# Designing a nanobody against a DUF5615 protein

Target, a bacterial DUF5615 domain-containing protein: MKILLDECIDRRLAGEIAGHDVKTVEDMRWKGVRNGRLLSLCEKEFDVFITVDQNLPHQQNLAALNIAVLILAAPTNKLSDLKRLVPMILAELPIAKRGRATTIKYP

Starting nanobody: QLQLVESGGGLVQAGGSLRLSCTASGSALVMGWFRQGPGKEREFVAVIHLIKGITYYVDSVKGRFTISRDNAKNTLYLQMNSLKSEDTAVYYCAAFGEGSVGTPLYWGKGTRVTVSS

The two are predicted to dock like this:
Amino acid sequence: MKILLDECIDRRLAGEIAGHDVKTVEDMRWKGVRNGRLLSLCEKEFDVFITVDQNLPHQQNLAALNIAVLILAAPTNKLSDLKRLVPMILAELPIAKRGRATTIKYP
Amino acid sequence: QLQLVESGGGLVQAGGSLRLSCTASGSALVMGWFRQGPGKEREFVAVIHLIKGITYYVDSVKGRFTISRDNAKNTLYLQMNSLKSEDTAVYYCAAFGEGSVGTPLYWGKGTRVTVSS
Repeated sequence: MKILLDECIDRRLAGEIAGHDVKTVEDMRWKGVRNGRLLSLCEKEFDVFITVDQNLPHQQNLAALNIAVLILAAPTNKLSDLKRLVPMILAELPIAKRGRATTIKYP
Repeated sequence: QLQLVESGGGLVQAGGSLRLSCTASGSALVMGWFRQGPGKEREFVAVIHLIKGITYYVDSVKGRFTISRDNAKNTLYLQMNSLKSEDTAVYYCAAFGEGSVGTPLYWGKGTRVTVSS
């Protein structure tokens, strides 16, 4: 799948998501683009958008977008904490639904 | 709604093998195994996506553990080979329901695995 990581996510997480084409907002030269426009750009080229912004579903009409959103909910945004979510990210990717947000947190 | 019952835990010597079973009262798209060692947080072990057959394992068990499903018996398995003392834990079966986003909805009660040196 083609995956875009939000700019607040440590880019080294891209290497942990094995078996997928992962790009960052910085790789796309979209740094600083506001969420509404970012999602519009993202849905044209990507299957999944991964962010730590838990407010995104309340601020954006995701149902109108052709993109699946994964929201990472870890204790901190450090790579060590985000890496612990990778197994559940990989489990969710094949079932992630476009136009919806899925929160990924450690049980 | 969905009930999960684990079995197959026990005492085993290092280098040995065990097969854990989890019988489900219904179906789920994604099922997996977690474990909680003494004094540790519950950690992911393995997951299987039942429609696409995609599996994923935590690095510490990759090549040693195999997750599988018998669809006819509605039973999830974890074959654990080359067991190490650090594999000692209570093992939990988990299922991700269709309405659940990103977390297991259903847990079994767990089955204890003890690996002695």

The site centers on a target helix carrying Pro87, Leu90 and Ala91, the following loop with Pro94 and Ile95, and the tail ending at Pro107. Initially, binder Phe44, Val47 and Tyr56 meet the helix, Val30 and His49 the loop, and Phe34, Thr103 and Trp107 the tail.

Numbering runs sequentially along each chain and follows no antibody scheme. All structures and effects here are computed, with the predicted interface scored and nothing measured. Each mutant is compared with the parent, the best design so far.

## The binding loops (CDRs) and their flanks

What does G102E, in the binder's CDR3, do?

Result: The mutant is inferior by the score. Gly102 lightly brushes target Glu92 and the stretch from Thr102 to Lys105, while the glutamate version cannot be placed reliably. There may be little room for a side chain here.

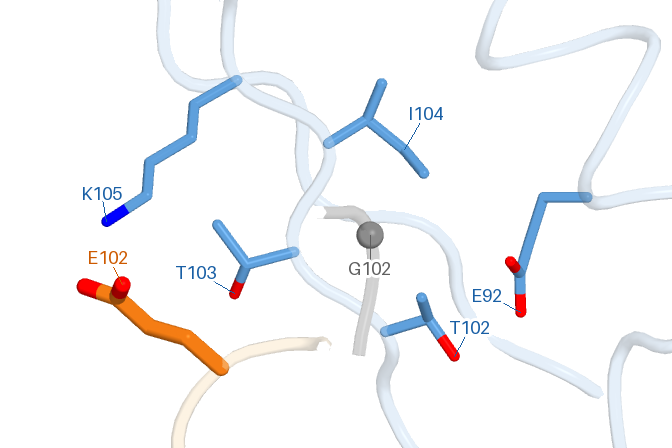
G102E overlaid on the parent's pose, with the old residue gray, the new orange, and target Glu92 and Thr102 through Lys105 blue. Each close-up shows one of several predicted models, with close polar atoms joined by dashes; the discussion ignores those that don't recur across predictions.

How does Y56M, on the strand leaving CDR2, fare?

Result: By the score, it is inferior. Tyr56 rests against target Pro87 and Leu90, and with methionine the docking becomes uncertain. A flat, rigid ring probably suits this helix face better than a flexible chain.

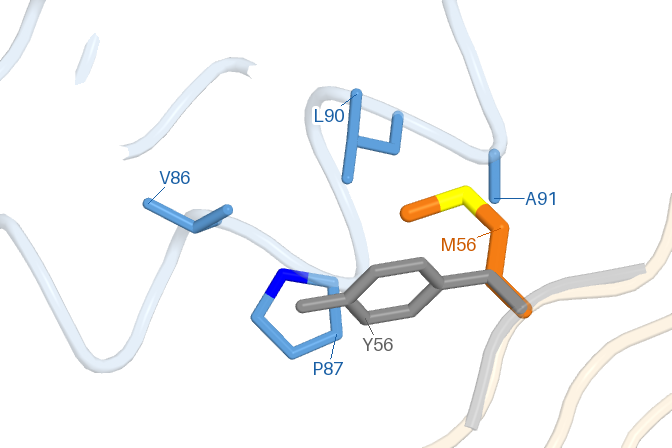
Y56M on the parent's pose, beside target Val86, Pro87, Leu90 and Ala91.

What happens when V101F/G102Y puts aromatic rings in CDR3?

Result: This pair is inferior to the parent. Val101 and Gly102 only graze the target strand around Thr102 and Thr103, and the mutant has no dependable placement. Crowding is plausible, though neither ring is tested alone.

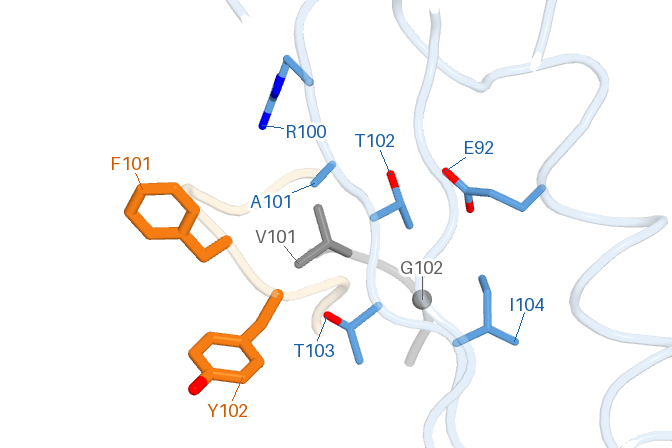
V101F/G102Y on the parent's pose, with target Glu92 and Arg100 through Ile104.

How does I54T/T103L, spanning CDR2 and CDR3, compare?

Result: The score rates it inferior. Binder Ile54 has no consistent partner, while binder Thr103 leans on target Lys105. The mutant's position is too uncertain for contacts to explain the loss.

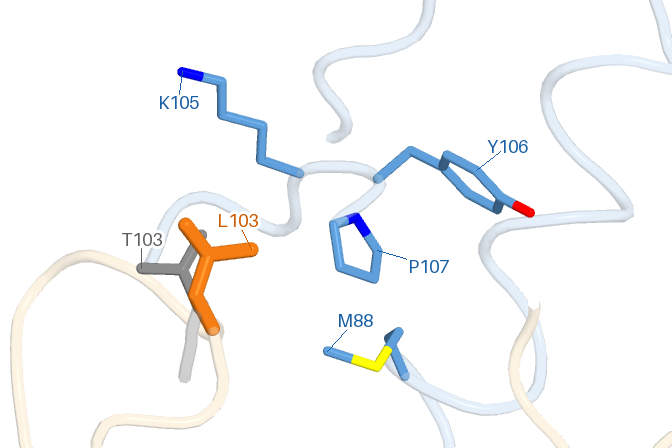
T103L near target Met88, Lys105, Tyr106 and Pro107.

What follows from H49F/G102N, in the same loops?

Result: The mutant is inferior by the score. His49 lies against target Pro94, Gly102 skims the target strand, and no trustworthy arrangement emerges once both are replaced. Either the larger ring or the lost glycine could be responsible.

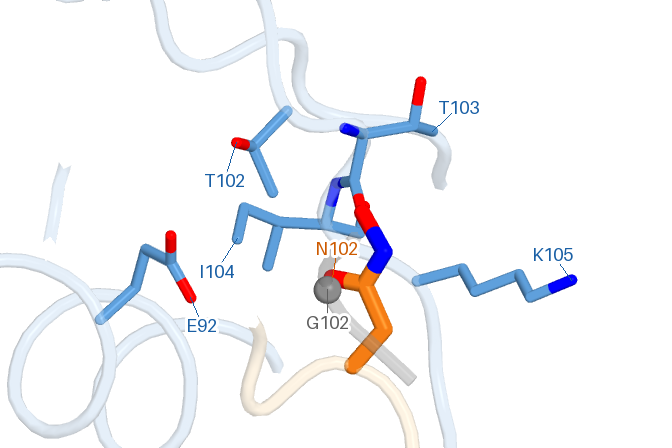
G102N with target Glu92 and Thr102 through Lys105.

What is the effect of L29R/V101G, in CDR1 and CDR3?

Result: It is superior by the score and becomes the parent. Leu29 has no stable contact, and Arg29 just reaches target Ile95. Where Val101 grazes the target strand, Gly101 makes a backbone hydrogen bond to target Glu92. The nanobody shifts, bringing its Glu98 against target Ile95 and its Pro104 against target Pro107, which binder Trp107 leaves. Glycine's flexibility may let the backbone approach the helix, but the swaps' contributions cannot be separated.

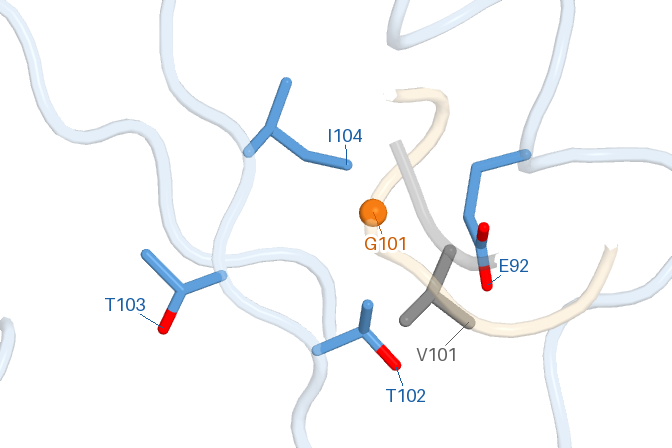
V101G, with the old binder overlaid on the new pose, near target Glu92 and Thr102 through Ile104.

## Around the target helices

With L29R/V101G carried forward, what does I54R do in CDR2?

Result: This swap is inferior by the score. Ile54 nestles against target Ala18 and Gly19, whereas arginine hydrogen-bonds to target His20 and the Gly19 backbone. Binder Val47 also loses touch with target Pro87. The new polar bonds apparently do not repay the lost nonpolar contact.

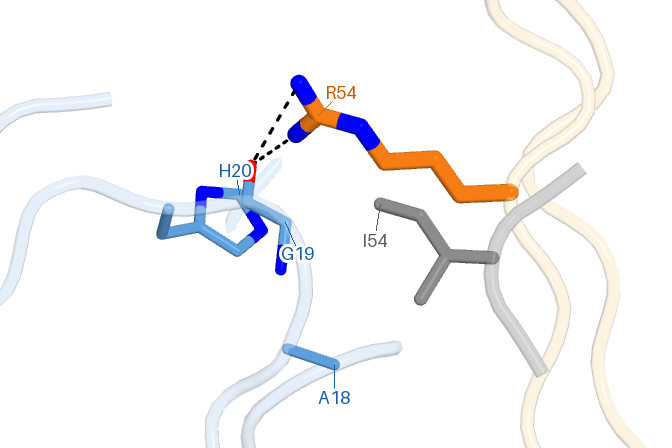
I54R beside target Ala18, Gly19 and His20.

How does Y56K/E98F, on the CDR2 flank and in CDR3, fare?

Result: It is far inferior. In this parent, Tyr56 hydrogen-bonds to target Glu16 and lies against that residue, Val86, Pro87 and Leu90, while Glu98 meets target Ile95. The mutant finds no convincing placement. Lysine likely cannot replace the ring's broad surface, although E98F may contribute.

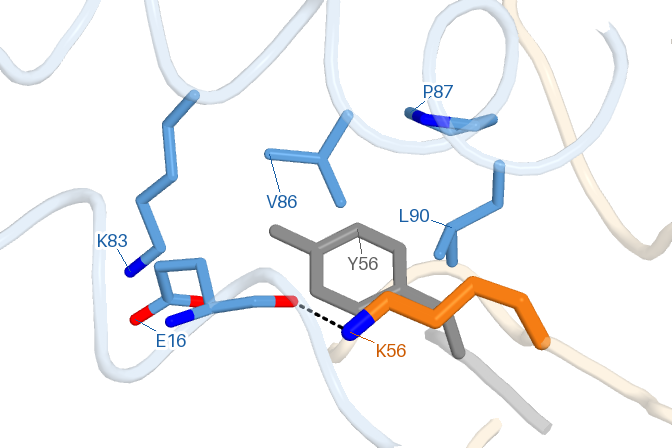
Y56K among target Glu16, Lys83, Val86, Pro87 and Leu90.

What happens when G102E/P104E adds acidic groups to CDR3?

Result: By the score, the mutant is far inferior. Gly102 now makes a backbone hydrogen bond to target Glu92, and Pro104 sits against target Pro107. With the glutamates, the docking is unresolved. Repulsion from target Glu92 and a looser loop are both possible causes.

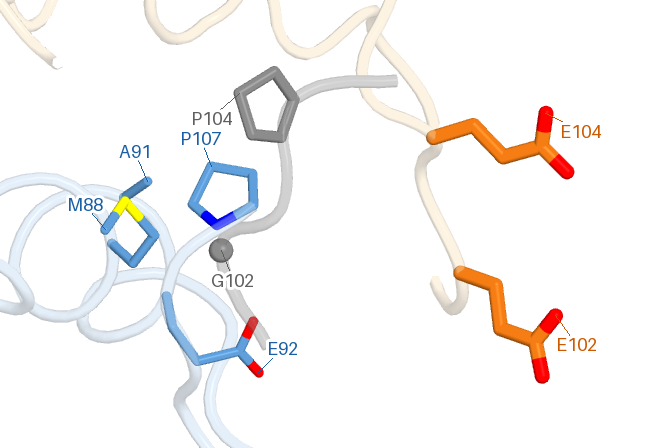
G102E/P104E on the parent's pose, with target Met88, Ala91, Glu92 and Pro107.

What about V30L/G102A, which adds a carbon each to CDR1 and CDR3?

Result: It proves far inferior. Val30 touches target Ala91 and the Gly102 backbone bonds to target Glu92, but the mutant cannot be positioned with confidence. This suggests a close fit at one or both positions.

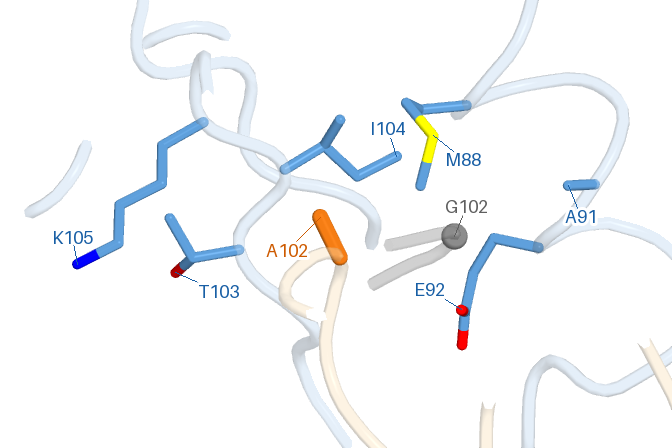
G102A near target Met88, Ala91, Glu92 and Thr103 through Lys105.

How does L50V/L105V, in CDR2 and CDR3, compare?

Result: The pair is inferior by the score. Neither position contacts the target consistently, before or after, and binder Thr103 gains a contact with target Pro107. The contacts do not explain the decline.

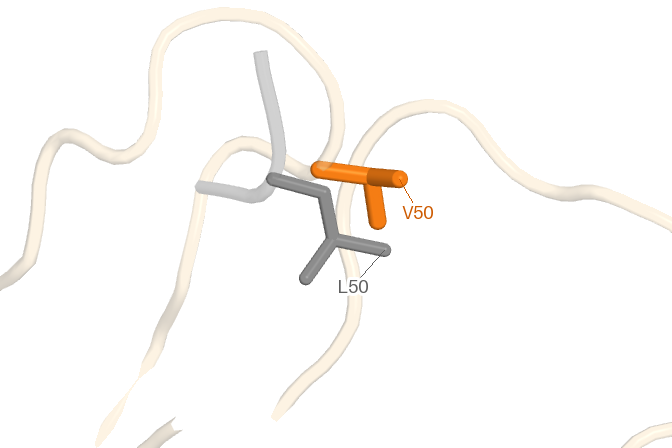
L50V, with no target residue near enough to draw.

What does H49V, at the start of CDR2, do?

Result: This mutant is far superior by the score, and the swap is kept. His49 lies against target Pro94, whereas Val49 meets target Leu90, with no contact changes seen elsewhere. A compact, nonpolar side chain probably matches this hydrophobic patch better than a polar ring does.

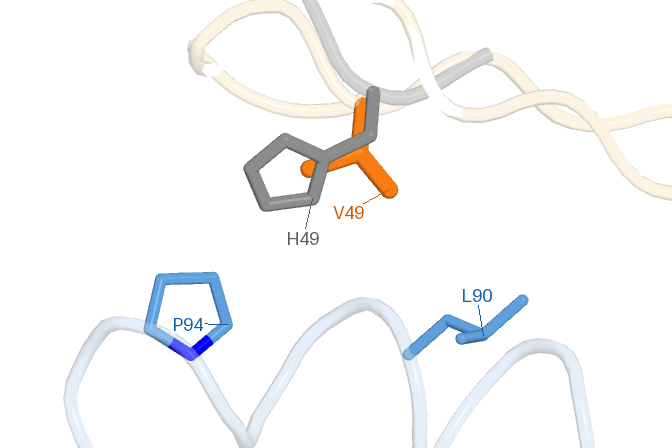
H49V with target Leu90 and Pro94.

## CDR3, CDR1 and the target's C-terminal region

With Val49 in place, what follows from E98L/T103L in CDR3?

Result: The mutant is superior, and both leucines join the parent. Leu98 keeps the contact Glu98 makes with target Ile95. Binder Thr103 only skims target Met88 and Pro107, while Leu103 settles against that proline. Binder Arg29 loses its contact with target Ile95. Leucine plausibly suits these nonpolar partners, though neither swap can be credited alone.

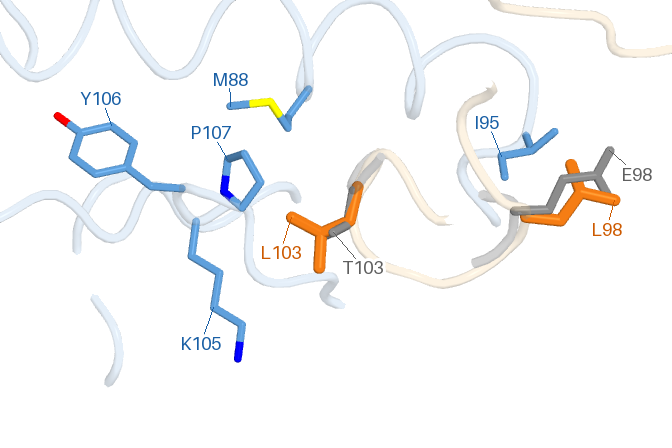
E98L/T103L with target Met88, Ile95 and Lys105 through Pro107.

How does G102E fare in this leucine-bearing CDR3?

Result: It is far inferior by the score. The parent's Gly102 backbone bonds to target Glu92, and the mutant has no reliable docking. Glutamate alone is enough for the drop, perhaps through its bulk, its charge or its reduced backbone freedom.

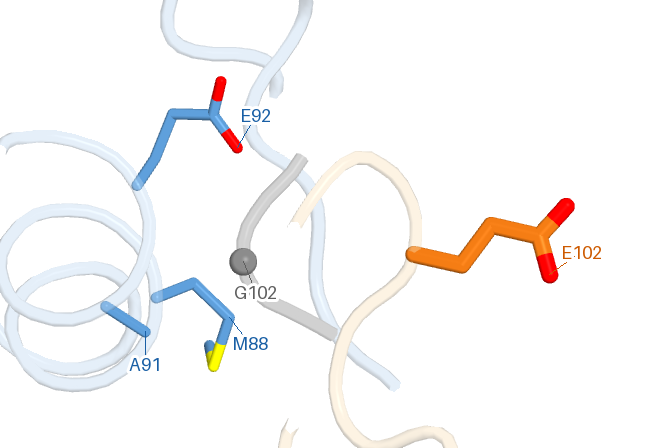
G102E on the parent's pose, beside target Met88, Ala91 and Glu92.

What does the CDR3 combination G102E/L105T do?

Result: The score rates it far inferior. Glu102 gives up glycine's bond to target Glu92 and lies along target Lys105, forming a salt bridge. Binder position 105 has no steady partner either way. Binder Phe96 gains target Met88, but Pro104 loses target Pro107, and binder Lys62 nears the like charge of target Lys83. The salt bridge seems a poor exchange for the parent's arrangement.

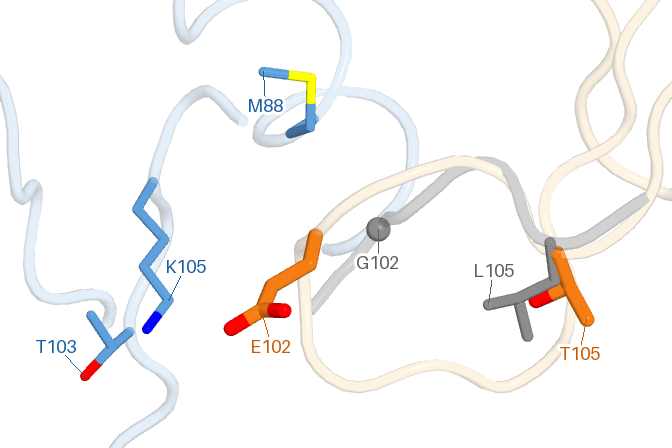
G102E/L105T, with the old binder on the new pose, near target Met88, Thr103 and Lys105.

What is the effect of P104Y/L105T, late in CDR3?

Result: This pair is far inferior to the parent. Pro104 rests on target Pro107, Leu105 has no lasting contact, and the mutant's placement is uncertain. Losing proline's contact or its rigidity may be the cause, though that swap is not isolated.

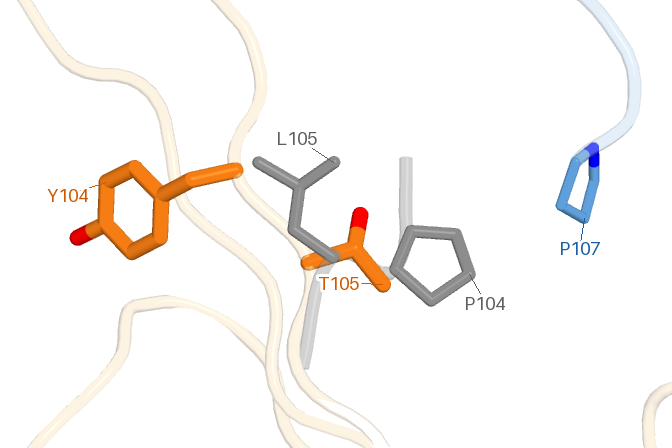
P104Y/L105T on the parent's pose, next to target Pro107.

How does V30S/G102E, in CDR1 and CDR3, compare?

Result: It is far inferior by the score. The nanobody docks differently, with Ser30 only brushing target Ala91 and Ile95, where Val30 sits against that alanine. Glu102 contacts target Thr103 and forms a salt bridge with target Lys105, replacing the backbone bond to target Glu92. The charge pair again appears not to compensate.

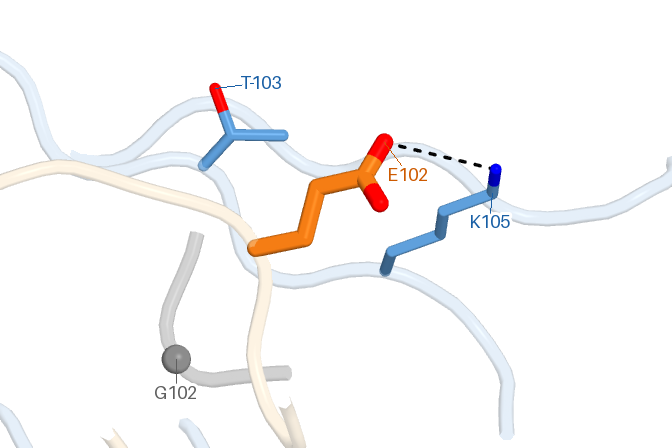
G102E, with the old binder on the new pose, beside target Thr103 and Lys105.

What happens with G102E/P104Y, both in CDR3?

Result: By the score, it is far inferior. In an altered pose, Glu102 pairs with target Lys105 in place of glycine's bond to target Glu92. Tyr104 finds no steady partner, whereas Pro104 meets target Pro107. Both losses may matter.

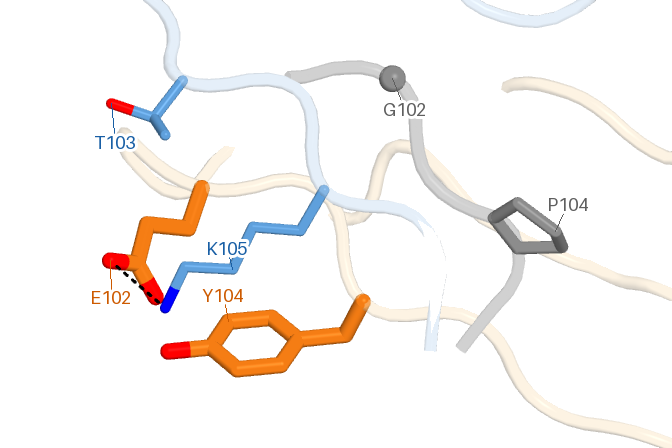
G102E/P104Y, with the old binder on the new pose, near target Thr103 and Lys105.

What does V30S/L105T do by adding hydroxyl groups to CDR1 and CDR3?

Result: The mutant is about level with the parent, which is retained. Ser30 meets target Ala91 as valine does, and binder position 105 still lacks a steady contact. Binder Arg29 takes over from Leu98 at target Ile95, Phe34 reaches target Pro107, and Phe44 gains a backbone hydrogen bond to target Tyr106. This tolerance suggests that G102E and P104Y drive the losses when paired with these swaps.

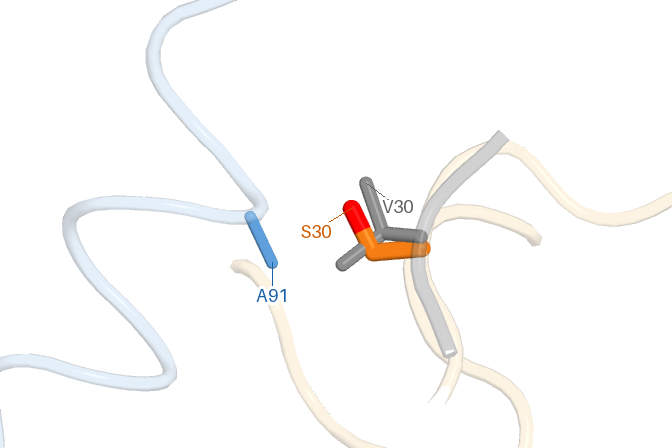
V30S beside target Ala91.

## The whole interface

The best design carries L29R/H49V/E98L/V101G/T103L. It is far superior to the start by the score, and its interface is predicted with confidence.

Final nanobody: QLQLVESGGGLVQAGGSLRLSCTASGSARVMGWFRQGPGKEREFVAVIVLIKGITYYVDSVKGRFTISRDNAKNTLYLQMNSLKSEDTAVYYCAAFGLGSGGLPLYWGKGTRVTVSS

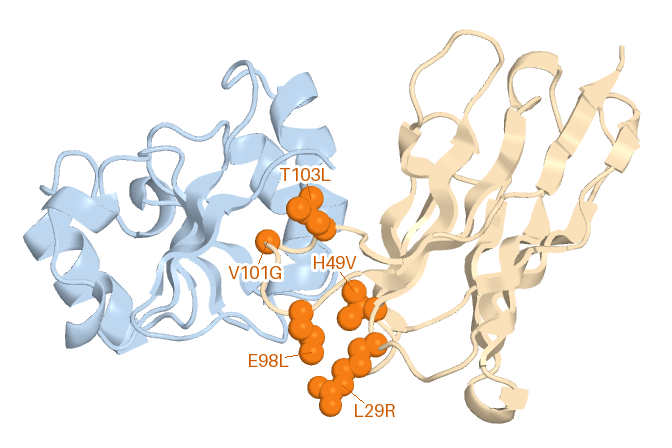
The final complex, with the target pale blue, the binder pale orange and the side chains that differ from the start as orange spheres.

The predictions favor nonpolar cover for the target helix at Pro87, Leu90 and Ala91, supplied by binder Val30, Phe44, Val47, Val49, Tyr56 and Phe96. Compact valine at 49 is the clearest individual gain, and tyrosine at 56 offers both a ring for the helix and a hydrogen bond to target Glu16. At the edges, they favor binder Ile54 against target Ala18 and Gly19, Leu98 against target Ile95, and Leu103 and Pro104 against target Pro107. Binder Asp59 adds a salt bridge to target Lys83, though it sits near the like charge of target Glu16.

In CDR3, the favored design has glycines at 101 and 102, whose backbones bond to target Glu92. Serine at binder position 30 and threonine at 105 are tolerated together. For predicted binding, avoid a side chain at binder position 102, especially glutamate, as well as arginine at 54, a flexible chain in place of Tyr56 and, less certainly, the replacement of Pro104.